The target was an Apple domain-containing protein from Friedmanniomyces endolithicus.

Target sequence: MSPATATTTGGLLLNYTAAVPTSVSTVALDCPDQDQKIYTTGHNQTFVLSCYRGLQGGDFATIVAYSYADCIEACSSYNSWTGNKTGCSGIQFTNTMGATYKDYQGNCWMKNLGYSGKHGEEGGIAATLGLNSMV

Starting nanobody, numbered sequentially along the chain: QVQLVESGGGLVQAGGSLRLSCAASGFTSDIASMWWYRQAPGKEREWVAAIGVRDGDTWYADSVKGRFTISRDNAKNTVYLQMNSLKPEDTAVYYCNVLEVLSSDRAKYYWGQGTQVTVSA

Predicted starting complex, target first:
Amino acid sequence: MSPATATTTGGLLLNYTAAVPTSVSTVALDCPDQDQKIYTTGHNQTFVLSCYRGLQGGDFATIVAYSYADCIEACSSYNSWTGNKTGCSGIQFTNTMGATYKDYQGNCWMKNLGYSGKHGEEGGIAATLGLNSMV
Amino acid sequence: QVQLVESGGGLVQAGGSLRLSCAASGFTSDIASMWWYRQAPGKEREWVAAIGVRDGDTWYADSVKGRFTISRDNAKNTVYLQMNSLKPEDTAVYYCNVLEVLSSDRAKYYWGQGTQVTVSA
Repeated sequence: MSPATATTTGGLLLNYTAAVPTSVSTVALDCPDQDQKIYTTGHNQTFVLSCYRGLQGGDFATIVAYSYADCIEACSSYNSWTGNKTGCSGIQFTNTMGATYKDYQGNCWMKNLGYSGKHGEEGGIAATLGLNSMV
Repeated sequence: QVQLVESGGGLVQAGGSLRLSCAASGFTSDIASMWWYRQAPGKEREWVAAIGVRDGDTWYADSVKGRFTISRDNAKNTVYLQMNSLKPEDTAVYYCNVLEVLSSDRAKYYWGQGTQVTVSA
């Protein structure tokens, strides 16, 4: 893939093509060490990590994330932006970036409280919102 | 050892009411939240209701909103699900789920064994 070449006209980038993540085969998952750990976001929300798990249902958005931490931060930022502390109540992240991007155009699924449970997910990590402050 | 004991299930006619209980014991750390899920035969388990232990905030699935009420005994780690205006589609095994905060950086979910609710037409 050729590098993107950009010029500006009136503040707009022209001929810009963002690099797609197809050249990244996998990203770090840090499992099994992250299993049962608490992740605290920049918005002071706490999520419980579950290694090698996904969340069934509840999808409302899919994005590209280069780490599970960024996936969780996106979920928390959604809550902060919308003013709905439980609007995004979980995420499912897969570390197979290139393959997953080709198939689904994203590797980070954001979930509302409608997710029905956890399932096995090789190469995945789930994070679920700890309701009511965990301290 | 941690125990979650659901009770209060049974057979009831449509339009009737049941009250489920989930008694949580054996936890040595704080419980952050308590949840009800249900699973009908041949279907995926689905979330029903949740309550935050510290602040008492409640959340409900759309399918039960206005009919079911989750509550907690402030003195004990017991959560209740009051189910009114029951319908045949509410027939399921109901599960209690609890989030325990184990330390400043670890937490764990626990599941009960479930209690059967059967709503006849």

All structures and binding outcomes described here were predicted by computation, not measured.

## Trial 1: Positions 32, 57 and 105

The first trial made Ala32Trp/Asp57Tyr/Asp105Thr in the starting nanobody, the initial parent. Ala32 in CDR1 grazed the target's Leu131, Asn132 and Met134, Asp57 in CDR2 had no steady contact, and Asp105 in CDR3 formed a main-chain hydrogen bond with target Ile38. Carrying these substitutions, the binder was predicted to attach far less firmly. No reliable complex emerged, and no single change could be blamed.

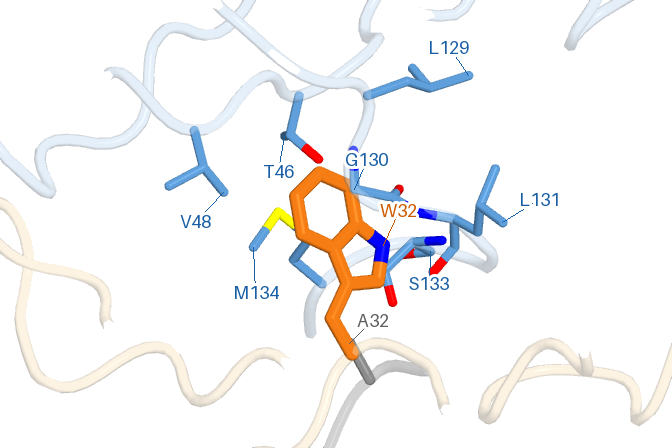
Ala32Trp near target Val48, Leu131 and Met134, with the old side chain gray, the new one orange and target residues blue. Each close-up shows one of several predicted models, with close polar atoms joined by dashes; the discussion ignores those that don't recur across predictions.

## Trial 2: Positions 55, 105 and 109

Asp55His/Asp105Trp/Tyr109Thr altered a light CDR2 contact with target Asn132, the residue paired with Ile38, and a CDR3 tyrosine that lay against Val48 and Thr128 and hydrogen-bonded to the latter. Predicted binding was much worse, with no settled pose. Threonine lacks tyrosine's ring and reach, a plausible cost, though not one tested separately.

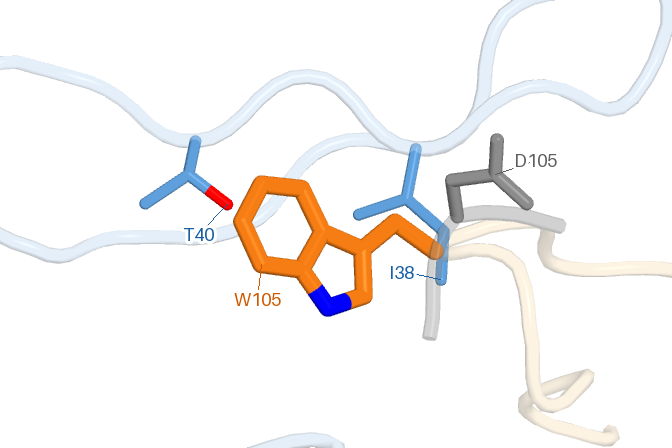
Asp105Trp beside target Ile38 and Thr40.

## Trial 3: Positions 99 and 104

Leu99His/Ser104Gly changed two CDR3 residues. Leu99 rested on the target's Val48, Gly130 and Met134, while Ser104 brushed Ile38. Computed against the parent, the outcome was strongly negative, and the binder's placement was uncertain. A polar imidazole may have suited the nonpolar patch poorly, or glycine may have loosened the loop.

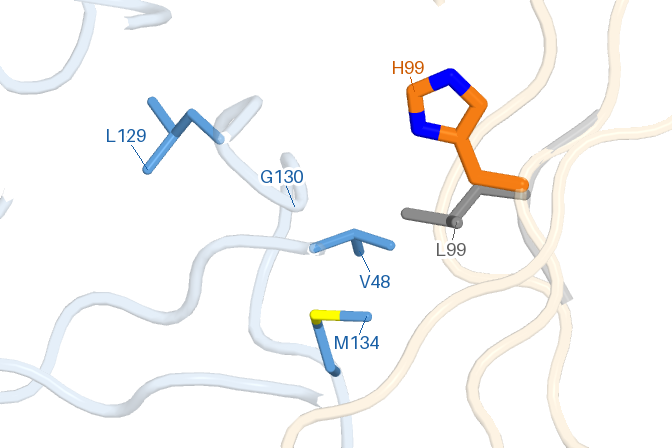
Leu99His among target Val48, Gly130 and Met134.

## Trial 4: Positions 32, 33 and 55

Ala32Ser/Ser33Val/Asp55Ser replaced three residues that only skimmed the target: Ala32 at Leu131, Asn132 and Met134, Ser33 at Leu131, and Asp55 at Asn132. Predicted affinity declined steeply, and no dependable pose was found. Such faint original contacts did not explain the loss.

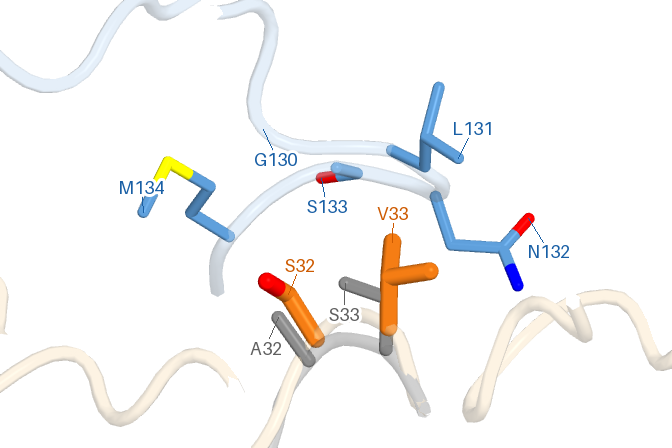
Ala32Ser/Ser33Val along the target loop from Gly130 to Met134.

## Trial 5: Position 105

Asp105Thr was tested alone, at the residue whose backbone bonded to target Ile38. The outcome was a large predicted loss of binding, without a credible complex. Threonine can make the same backbone bond, so the contact offered no explanation.

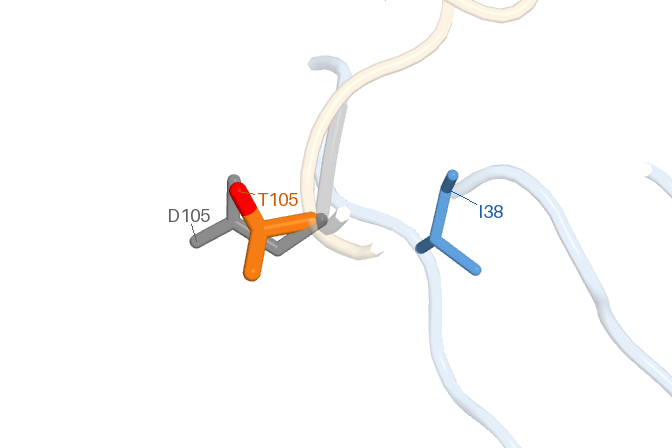
Asp105Thr next to target Ile38.

## Trial 6: Position 57

Asp57Tyr, also alone, put an aromatic ring where the aspartate had no consistent partner. With it, the binder was expected to hold the target far less firmly. The pose became uncertain, although there had been no lasting contact to lose.

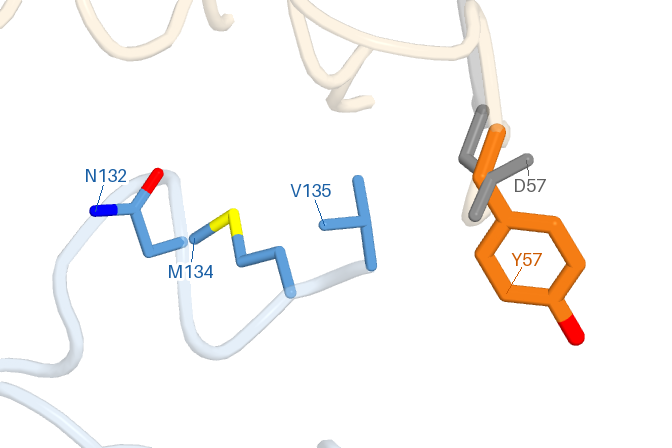
Asp57Tyr near target Asn132, Met134 and Val135.

## Trial 7: Positions 32, 101 and 105

Ala32Trp/Val101Arg/Asp105Thr revisited the lightly engaged Ala32 and the backbone-bonded Asp105, and replaced CDR3's Val101, which lay against target Met134. Under these substitutions, predicted binding was better, and the variant became the parent.

Trp32 packed against the target's Ile38, Thr46 and Asn132, Arg101 just reached Ile38, and Thr105 kept the main-chain bond. The broad indole probably helped by bridging the target's strands and its C-terminal loop, but its share could not be separated from the others. Asp105Thr, damaging alone, was evidently acceptable in this company.

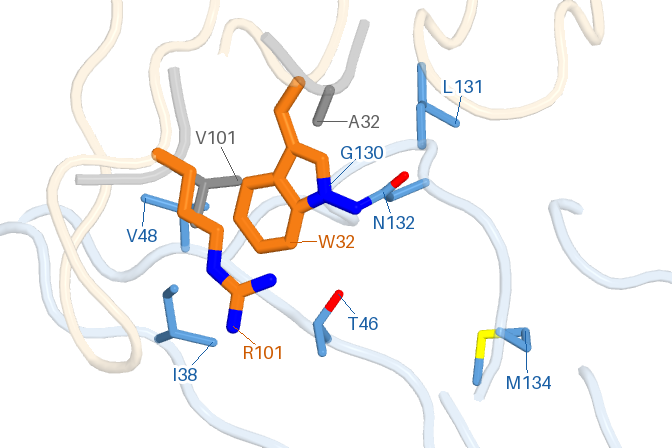
Ala32Trp/Val101Arg with target Ile38, Thr46, Asn132 and Met134.

## Trial 8: Positions 33, 99 and 108

Next came Ser33Thr/Leu99Tyr/Lys108Glu. In the new parent, Ser33 hydrogen-bonded to the backbone of target Gly130, Leu99 sat on Val48 and Gly130, and Lys108 in CDR3 leaned on Gln36. The computed outcome was sharply negative for binding, leaving no trustworthy pose. Two larger side chains may have crowded the surface around Gly130, though the charge reversal at 108 could also have contributed.

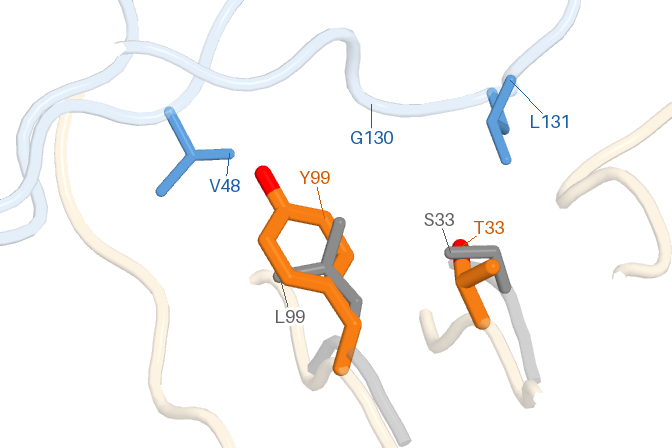
Ser33Thr/Leu99Tyr around target Val48, Gly130 and Leu131.

## Trial 9: Positions 55 and 57

Asp55His/Asp57Tyr removed two CDR2 carboxylates. Asp55 now rested against target Ser133, and Asp57 still lacked a steady partner. Predicted affinity improved over the parent, and both substitutions were carried forward.

His55 packed on Ser133 and Met134, and Tyr57 also met Met134. Rings generally suit methionine's flexible, nonpolar side chain better than carboxylates do, which may explain the pair's gain. Since Asp57Tyr alone had badly weakened the starting design's prediction, any benefit from it depended on the surrounding sequence.

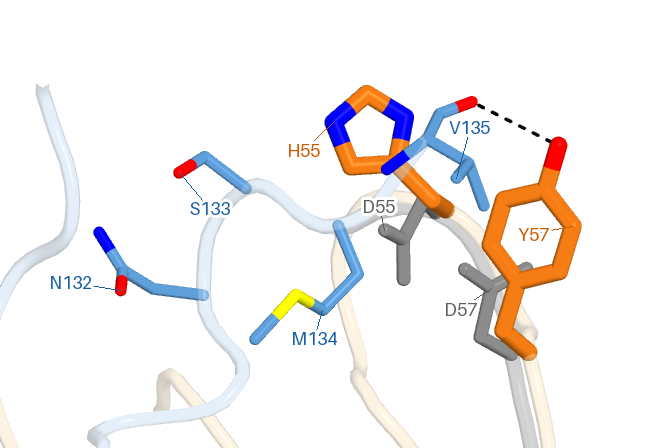
Asp55His/Asp57Tyr beside target Ser133 and Met134.

## Trial 10: Positions 52 and 109

In Gly52Glu/Tyr109Gln, the CDR2 glycine had made glancing contact with target Leu131, while Tyr109 had packed on Val48 and Lys118 and hydrogen-bonded to Thr128. The result was a major loss of predicted binding, with the complex unresolved. As in trial 2, losing the tyrosine ring was a likely cost, but a new charge near Leu131 could have been equally unwelcome.

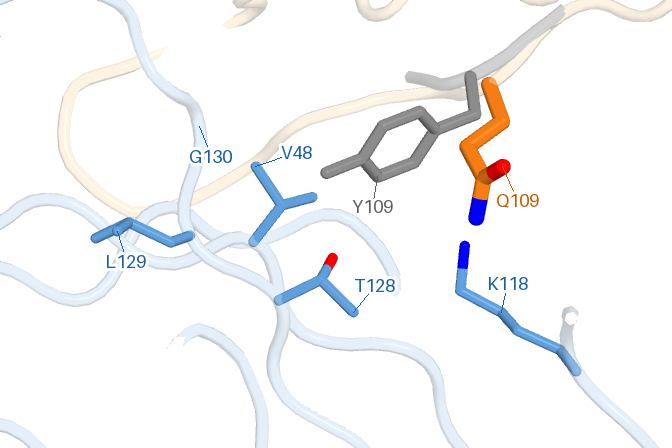
Tyr109Gln facing target Val48, Lys118 and Thr128.

## Trial 11: Positions 57 and 101

Tyr57Trp/Arg101Thr enlarged the ring lying on target Met134 and shortened the residue that brushed Ile38. The binder carrying both was predicted to attach much less firmly and had no well-defined placement. The indole may have fitted poorly, or the arginine may have mattered more than its slight contact suggested.

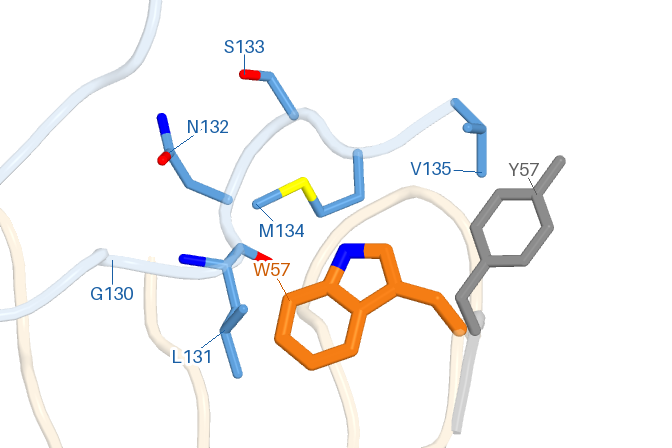
Tyr57Trp by the target segment from Gly130 to Val135.

## Trial 12: Positions 57, 99 and 104

Tyr57Trp/Leu99Gln/Ser104Asp affected the contacts of Tyr57 with target Met134, Leu99 with Val48 and Gly130, and, marginally, Ser104 with Ile38. Modelled binding was far worse, again without a clear pose. Histidine, tyrosine and glutamine at 99 had now all accompanied large losses. This suggested a preference for an aliphatic side chain, although none was tested alone.

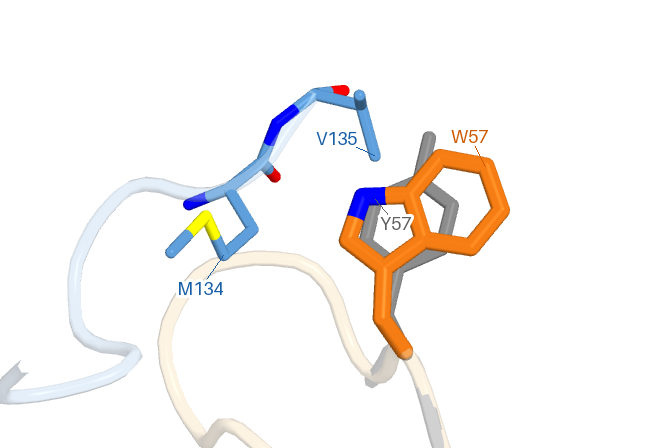
Tyr57Trp next to target Met134 and Val135.

## Trial 13: Position 32

Trp32Asn exchanged the indole spanning target Ile38, Thr46 and Asn132 for a small amide. Relative to the parent, the computed effect on binding was strongly negative, and no convincing complex formed. This single change showed the parent's dependence on Trp32, probably because asparagine could not cover the same surface.

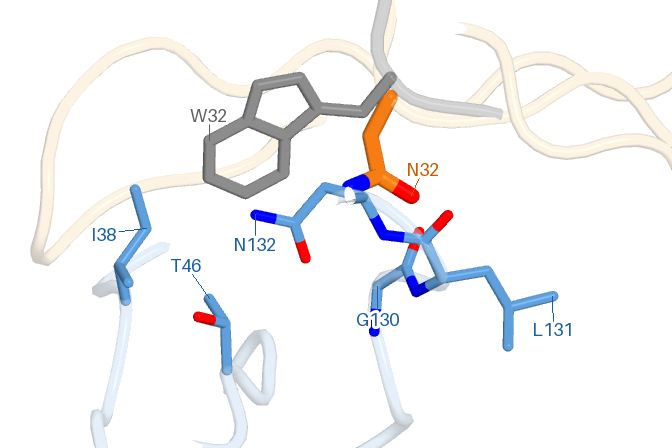
Trp32Asn amid target Ile38, Thr46 and Asn132.

## Trial 14: Positions 101 and 106

Arg101Lys/Arg106Lys preserved both CDR3 charges. Arg101 only grazed target Ile38, whereas Arg106 hydrogen-bonded to the backbones of Asp33 and Asp35 and packed on Gln36 and Lys37, despite the latter's like charge. Expected affinity fell far below the parent's, and the pose was indeterminate. Charge alone was apparently insufficient, perhaps because lysine could not reproduce the spread of hydrogen bonds offered by Arg106's guanidinium.

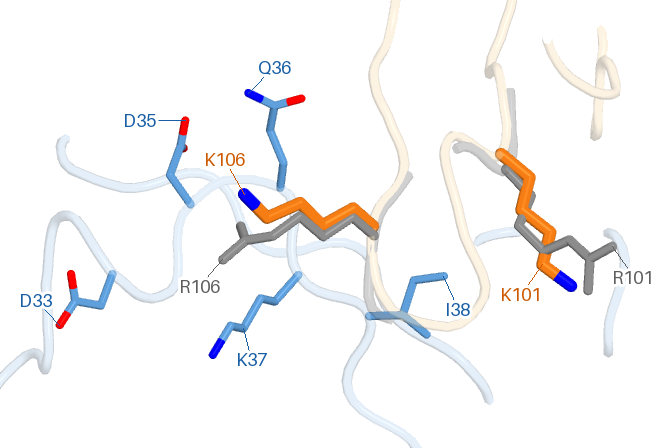
Arg101Lys/Arg106Lys with target Asp33, Asp35, Gln36, Lys37 and Ile38.

## Trial 15: Position 102

Leu102Ile shifted the branch point of a CDR3 side chain that scarcely met target Gln36. The outcome was a predicted gain in binding, and the substitution was kept. Ile102 touched Gln36 just as lightly, so the contacts did not account for the gain. Its β-branching might have steadied the loop.

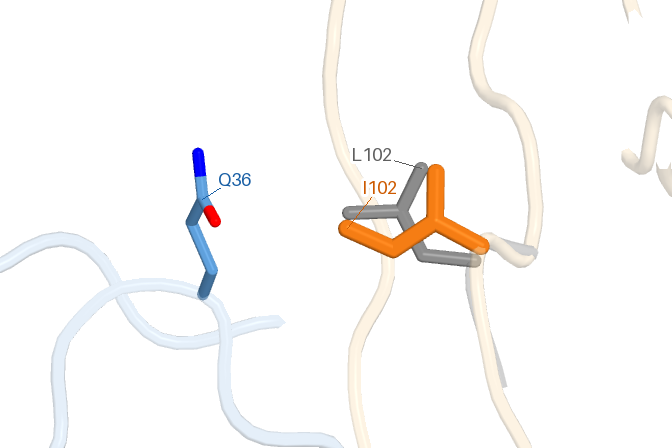
Leu102Ile near target Gln36.

## The resulting interface

The best design carried Ala32Trp/Asp55His/Asp57Tyr/Val101Arg/Leu102Ile/Asp105Thr. It was predicted to bind far better than the starting nanobody, in a confidently modelled complex.

Final sequence: QVQLVESGGGLVQAGGSLRLSCAASGFTSDIWSMWWYRQAPGKEREWVAAIGVRHGYTWYADSVKGRFTISRDNAKNTVYLQMNSLKPEDTAVYYCNVLERISSTRAKYYWGQGTQVTVSA

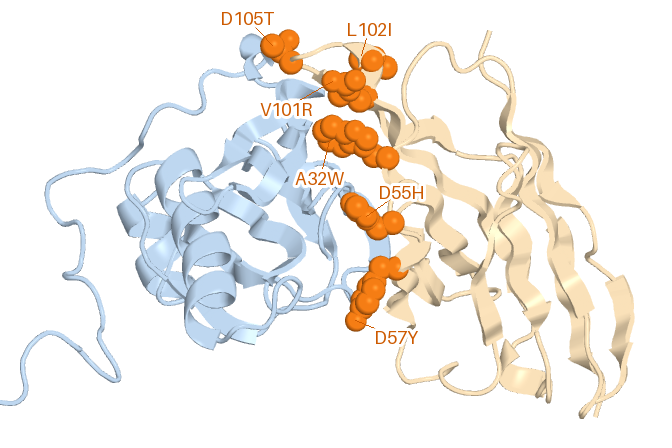
The whole final complex, with the target pale blue, the binder pale orange and side chains differing from the start as orange spheres.

The predictions favored a CDR3 running along the target's strand edge, with the backbones of Thr105 and Ala107 bonded to Ile38 and Gln36. Around this pairing, they favored a large aromatic at binder position 32 over target Ile38 and Thr46, an aliphatic residue at 99 on Val48 and Gly130, arginine at 106 for the backbones of Asp33 and Asp35, and tyrosine at 109 for Val48, Lys118 and Thr128. Of these side-chain preferences, only that at 32 was isolated.

The binder's Ser33 bonded to target Gly130, and His55 rested on Ser133. Tyr57 was retained, although its Met134 contact was not evident in the final model. The binder's Trp35, Trp47 and Trp59, never varied, together covered target Leu113 and Leu131, while framework residues Tyr37, Glu44 and Arg45 engaged Ser116 and Gln56.

The predictions argued against shrinking Trp32 and, less directly, against polar or bulky residues at 99, losing the ring at 109, tryptophan at 57, and exchanging both CDR3 arginines for lysine. They also cautioned against judging a substitution outside its context, since Asp105Thr and Asp57Tyr each sharply lowered predicted binding alone, yet both belonged to the best design.